# Side-chain preferences of a minibinder against 3-dehydroquinate dehydratase

A phenylalanine on one helix of bacterial 3-dehydroquinate dehydratase marks the site considered here, since both helices of the starting minibinder meet it. Around it lies a largely nonpolar surface of valines, leucines and other aromatic residues, bordered by a glutamate.

The target sequence is: MKFLLLHGPNINLLGERKPEIYGTVRYEQLNAVLVEYATSFGVELLIKQSNHEGELIDLLQKFASGEKADPGKVAAVVFNPGAYTHTSIALRDAVEACTVPVIEVHMTNVHARESFRQKSAIAPVCMGQISGFGVLSYFLAIYALVKQFGIDGRG

The 83-residue starting binder is: GLEERIREARAELERKYKEFVDAVVMVHKRRYEYEEQVRRGGPDVEKARRALEKAKREMRAAKARFIVAFARFAELVEEQARQ

All structures and binding effects described here are computed, and only experiment could confirm them. Each step introduces mutations into the working design, meaning the best binder so far, and is judged against it.

## The second helix and the neighbouring aromatic residues

The first step changes Ile67 to Arg and Val77 to Leu on the binder's second helix, and the predicted interaction with the target is strengthened. Ile67 rests against target Tyr37, whereas the longer arginine reaches target Ser40 and hydrogen-bonds to the backbone of Gly153. Leu77 meets target Phe133, where valine had no stable partner, although binder Val21 loses target Gln29. Either mutation could account for the gain, and both are carried forward.

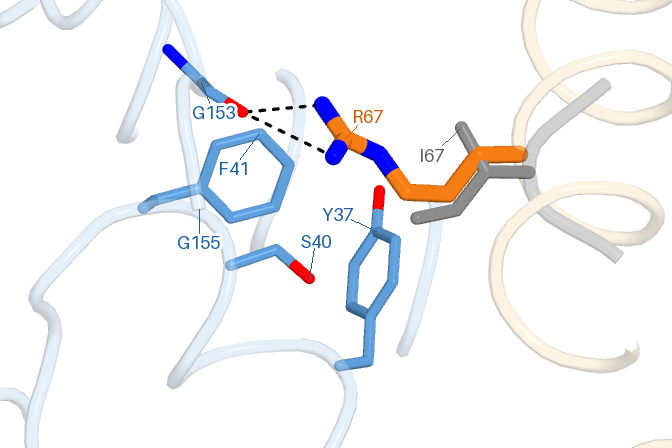
Ile67 to Arg, with the old side chain in gray, the new one in orange, and target residues including Tyr37, Ser40 and Gly153 in blue. Each close-up shows one of several predicted models, with close polar atoms joined by dashes; the text follows the consensus of the predictions, so the two can differ.

If Phe20 to Pro is engineered into the first helix, the binder is expected to be a far looser partner. The phenylalanine lies across target Val33, Glu36 and Tyr37, while the variant cannot be placed reliably on the target. Proline removes the ring and lacks a backbone amide hydrogen, so both the packing and the helix may suffer.

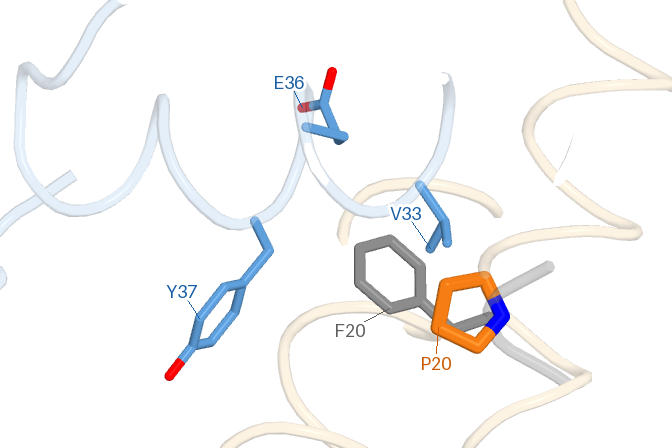
Phe20 to Pro, overlaid on the earlier design's pose, beside target Val33, Glu36 and Tyr37.

Judged against the working design, the Phe73 to Val variant has a looser predicted hold. From the second helix, Phe73 reaches target Phe133 and Leu140, but valine keeps no lasting contact, and binder Phe20 also loses target Tyr37. Binder Phe70 picks up target Leu136, apparently too little to replace the missing ring.

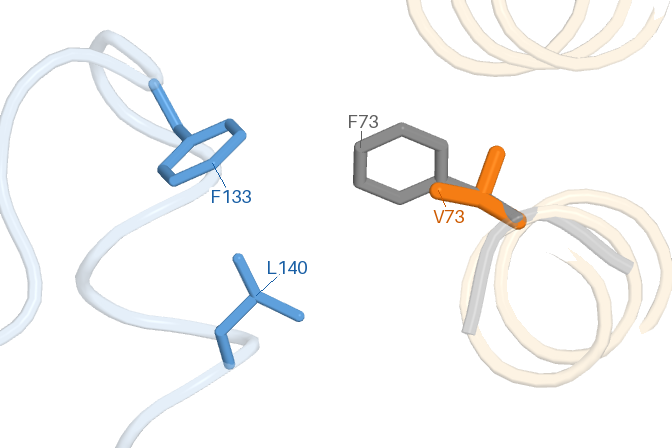
Phe73 to Val beside target Phe133 and Leu140.

Modelling Arg10 to Lys together with Tyr17 to Leu, both on the first helix, suggests poorer binding. Arg10 leans on target Phe133, whereas lysine only grazes Leu136. Leu17 keeps target Phe139 and adds Leu136, but gives up the tyrosine's contacts with target Val25 and Val135. Contacts also shift further along the helix, and the loss cannot be assigned to either mutation alone.

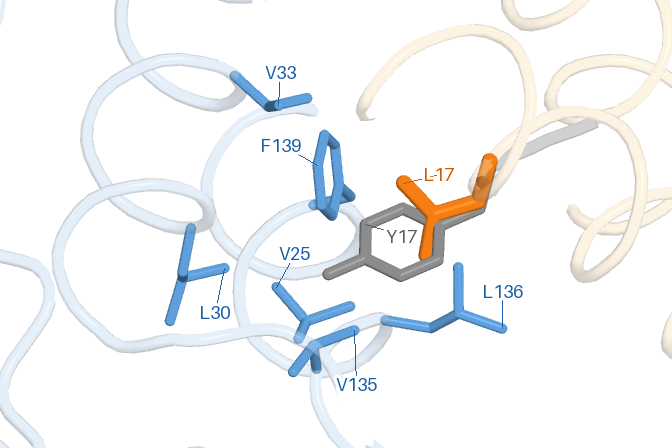
Tyr17 to Leu among target residues including Val25, Val135, Leu136 and Phe139.

## The core around target Phe139

Given Phe66 to Met on the second helix, binding is expected to be greatly diminished. Phe66 sits against target Tyr37 and Phe139, and with methionine no dependable complex emerges. Methionine is hydrophobic but flexible, which suggests that these two target rings call for more than nonpolar character.

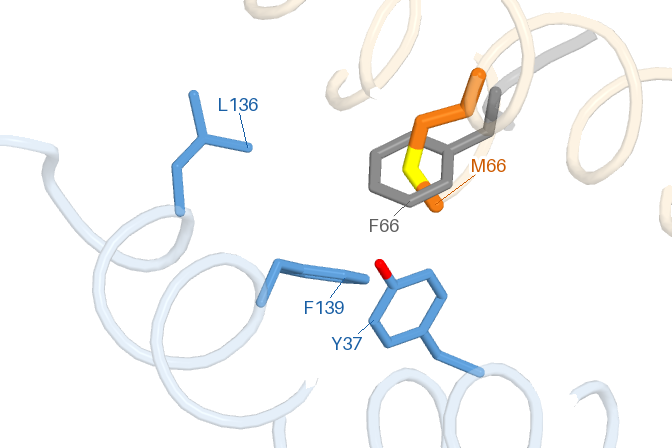
Phe66 to Met beside target Tyr37, Leu136 and Phe139.

In the Tyr17 to Asn variant, the computed interaction is weakened. Like leucine, asparagine touches target Leu136 and Phe139 but no longer reaches target Val25 or Val135. On the other helix, binder Phe73 loses its partners and Arg67 leaves target Ser40, despite added contacts from binder Phe20 and His28. Since a polar and a nonpolar replacement give up the same contacts, the tyrosine's reach probably matters.

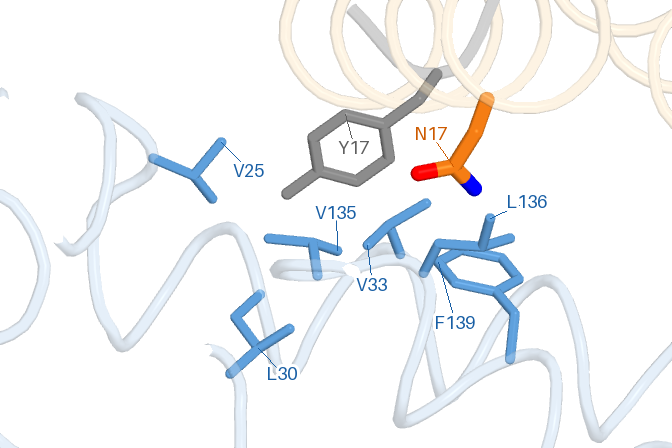
Tyr17 to Asn among target residues including Val25, Val135, Leu136 and Phe139.

If Phe66 to Leu is introduced, the target is predicted to find the binder a much looser partner. The ring that meets target Tyr37 and Phe139 is gone, and the binder's placement becomes uncertain. A branched aliphatic side chain seems no more able than methionine to stand in for it.

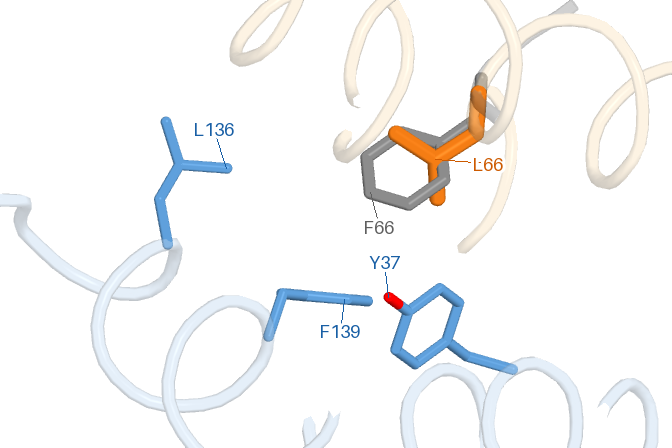
Phe66 to Leu, overlaid on the earlier design's pose, with target Tyr37, Leu136 and Phe139.

## The flank at target Phe133 and Leu136

With Arg10 to His and Glu14 to Gln on the first helix, the modelled hold is looser than that of the working design. Histidine gives up the arginine's contact with target Phe133 and merely brushes Leu136, as position 14 does both before and after mutation. The contacts point toward position 10, but the pairing leaves this unproven.

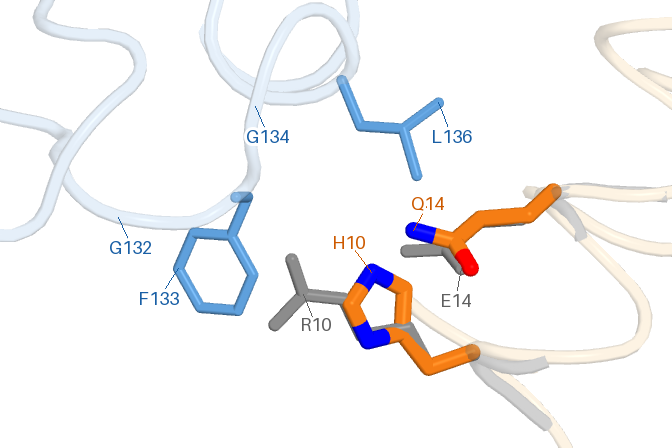
Arg10 to His and Glu14 to Gln near target Gly132, Phe133, Gly134 and Leu136.

Calculations on Leu13 to Trp with Val24 to Leu suggest far poorer binding. In the working design these first-helix residues meet separate patches of the target, Leu13 at Leu136 and Val24 at Ala32, Val33 and Glu36. The variant has no trustworthy bound arrangement. Both replacements are larger, so crowding is plausible at either position.

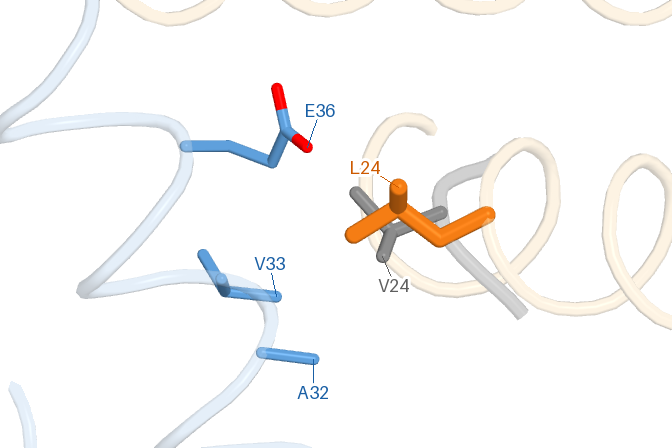
Val24 to Leu beside target Ala32, Val33 and Glu36.

For Phe73 to Met, the expectation is diminished binding. Methionine is longer than the valine tried earlier, yet it too fails to stay in touch with target Phe133 and Leu140. The broad, rigid face of the ring may be what allows this position to bridge them.

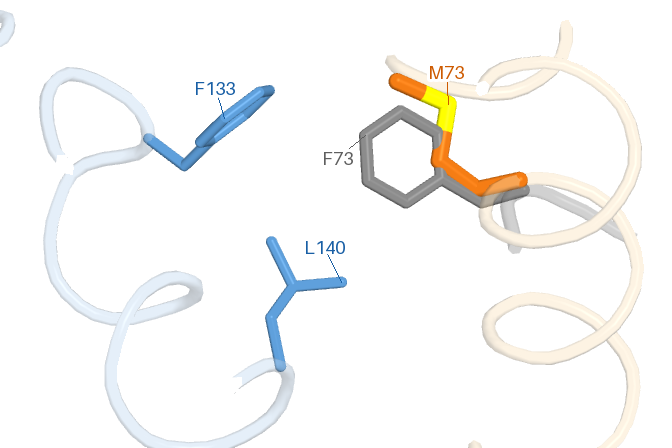
Phe73 to Met beside target Phe133 and Leu140.

In the variant combining Arg10 to Tyr and Phe66 to Tyr, the predicted interaction is greatly weakened. Arg10 normally meets target Phe133, and Phe66 meets target Tyr37 and Phe139, but the new complex is too uncertain to interpret. An added hydroxyl at position 66 could be costly to bury, although the mutation at position 10 may also contribute.

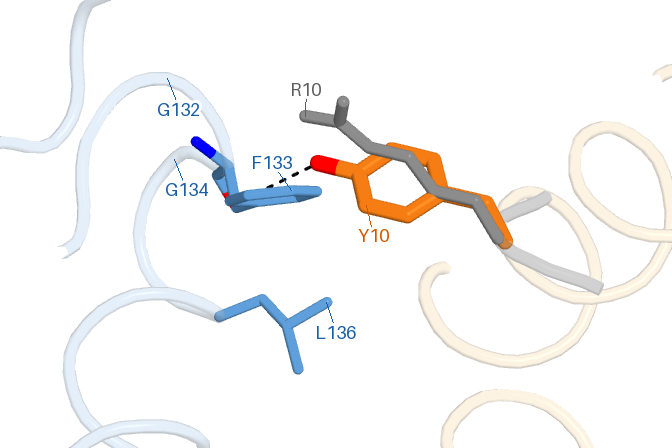
Arg10 to Tyr near target Gly132, Phe133, Gly134 and Leu136.

If Leu13 to Arg and Phe73 to Ile are built in together, a far looser partner is predicted. Leu13 covers target Leu136 and Phe73 covers target Phe133 and Leu140, and without them the binder finds no convincing position. A charge facing a nonpolar patch and the loss of a ring are both plausible causes, which this step cannot separate.

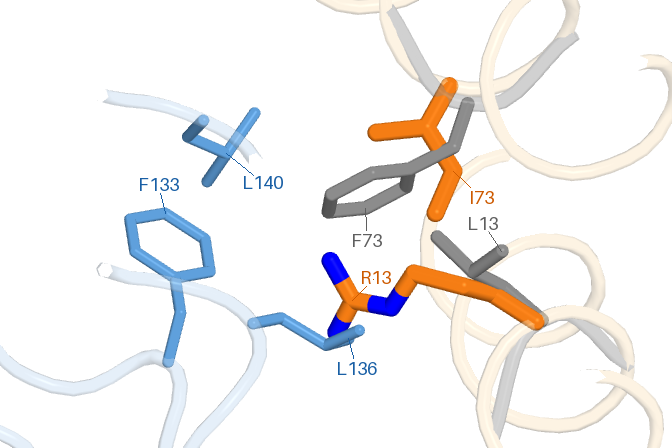
Phe73 to Ile and Leu13 to Arg, overlaid on the earlier design's pose, with target Phe133, Leu136 and Leu140.

## The second helix along target Glu36 and Tyr37

Against the working design, the Phe70 to Leu variant's predicted hold is far firmer. Leucine keeps the ring's contacts with target Phe139, Leu140 and Tyr143 and adds Tyr37. Elsewhere, binder Tyr17 gains target Leu136, binder Ala71 meets target Tyr143, and binder Lys63 hydrogen-bonds to target Thr39. These scattered gains suggest that the smaller side chain lets both helices settle more closely. The mutation joins the working design.

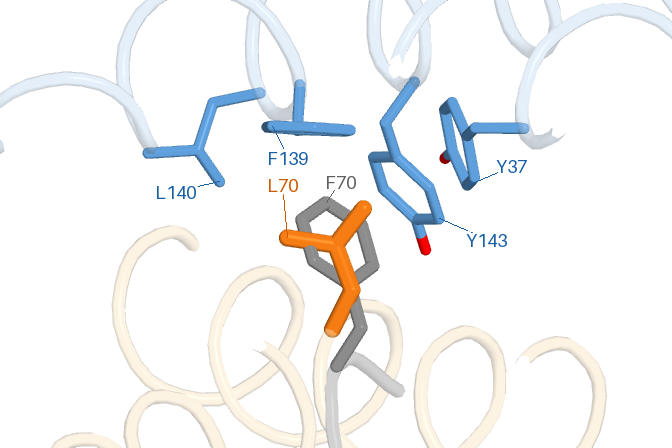
Phe70 to Leu among target Tyr37, Phe139, Leu140 and Tyr143.

Modelling Met59 to Arg with Phe73 to Ala, both on the second helix, suggests poorer binding. Arg59 preserves the contact with target Glu36 and adds a salt bridge to it, while binder Arg10 gains a hydrogen bond to the backbone of target Gly132. Alanine, however, reaches neither Phe133 nor Leu140 on the target. The earlier single mutations at position 73 make this the likelier cause, and the effect of Arg59 alone remains unknown.

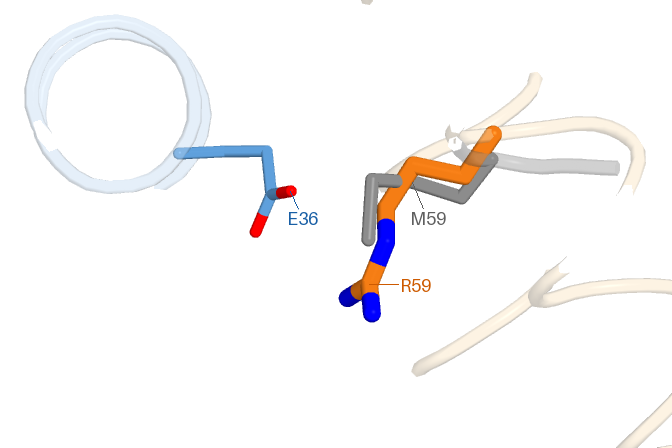
Met59 to Arg beside target Glu36.

Given Phe66 to Leu again, now alongside Leu70, the expected binding is sharply diminished. This time the complex can be interpreted: Phe66 touches target Tyr37, Leu136 and Phe139, and leucine retains only Phe139. Binder Val21 and Val25 lose target Val25 and Gln29, respectively, and the hydrogen bond to target Thr39 disappears. The ring may therefore help to seat the whole binder.

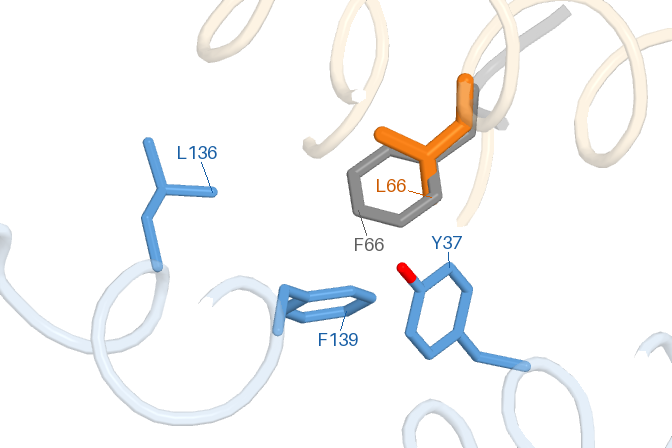
Phe66 to Leu beside target Tyr37, Leu136 and Phe139.

In the Lys63 to Arg variant, the computed interaction is strengthened. Like lysine, this second-helix arginine lies against target Glu36, forming a salt bridge with it and a hydrogen bond to its backbone. It trades the bond to target Thr39 for contact with Ser40, and binder Arg67 now hydrogen-bonds to both the backbone and side chain of that serine. With charge unchanged, the longer side chain probably suits this polar edge better. Arg63 is carried forward.

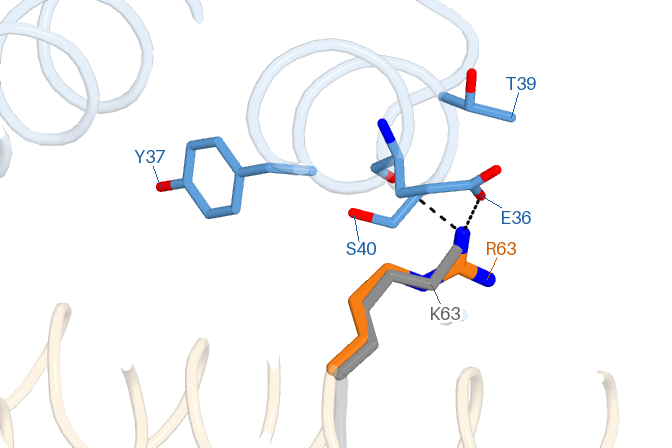
Lys63 to Arg near target Glu36, Tyr37, Thr39 and Ser40.

## The contact face of the first helix

If Arg10 to Pro and Glu14 to Asp are introduced, the binder is predicted to become a looser partner. Arg10 by now rests on target Phe133 and Leu136, and Glu14 skims the latter, but neither replacement maintains a contact. Binder Leu70 also loses target Tyr143. Both new residues are shorter and less suited to a helix, so either may contribute.

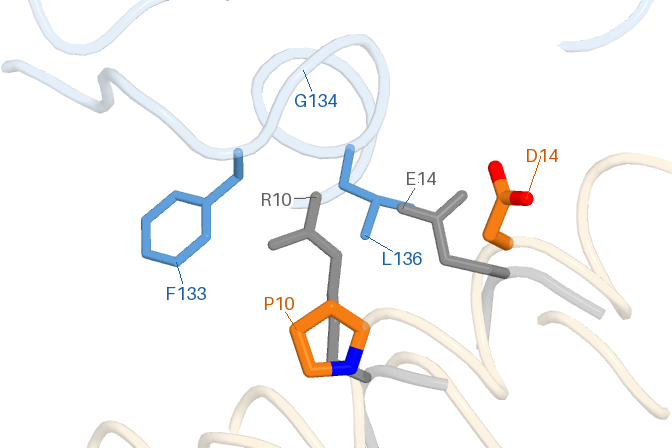
Arg10 to Pro and Glu14 to Asp near target Phe133, Gly134 and Leu136.

Compared with the working design, the Phe20 to Arg variant has a far looser modelled hold. The ring against target Val33, Glu36 and Tyr37 is removed, and no reliable placement results, despite the nearby glutamate as a possible charge partner. Arginine, unlike proline, suits a helix, so the loss of aromatic packing is the simplest explanation for both results.

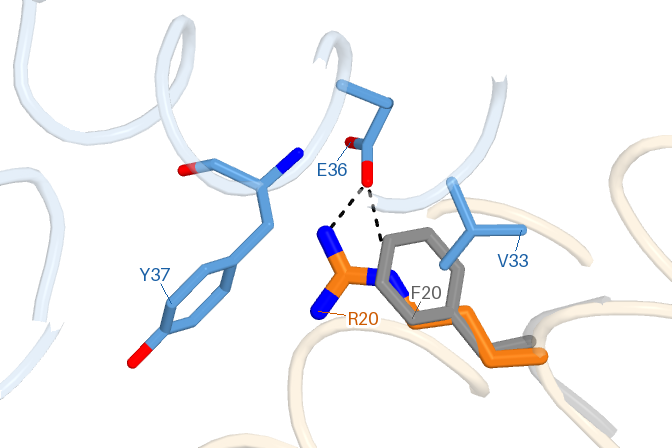
Phe20 to Arg beside target Val33, Glu36 and Tyr37.

## The interface as a whole

The best design of the series carries Lys63 to Arg, Ile67 to Arg, Phe70 to Leu and Val77 to Leu. It is predicted to bind far better than the start, and its interface is modelled with confidence.

Its sequence is: GLEERIREARAELERKYKEFVDAVVMVHKRRYEYEEQVRRGGPDVEKARRALEKAKREMRAARARFRVALARFAELLEEQARQ

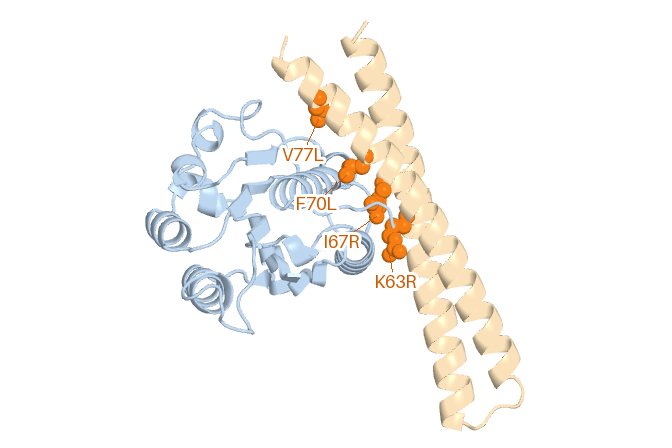
The final complex, with the target in pale blue, the binder in pale orange, and the side chains that differ from the start as orange spheres.

The predictions favor an aromatic framework on the binder. Phe66, facing target Tyr37, Leu136 and Phe139, and Phe20, facing target Val33, Glu36 and Tyr37, are the most sensitive of the positions mutated singly. Tyr17, reaching target Val25 and Val135, and Phe73, bridging target Phe133 and Leu140, support them. Position 70 is the exception, where leucine is much preferred to phenylalanine.

At the polar edge formed by target Glu36 and Ser40, the predictions favor arginine over lysine at binder position 63. Binder Arg67 beside it and Leu77 against target Phe133 are favored as a pair. Retaining Arg10, Leu13 and Val24 in the binder is prudent, although none is mutated alone. The changes to avoid are replacement of the rings at positions 17, 20, 66 and 73 with non-aromatic side chains, proline in the first helix and, more tentatively, tyrosine at 66, charge at 13 or added bulk at 13 and 24.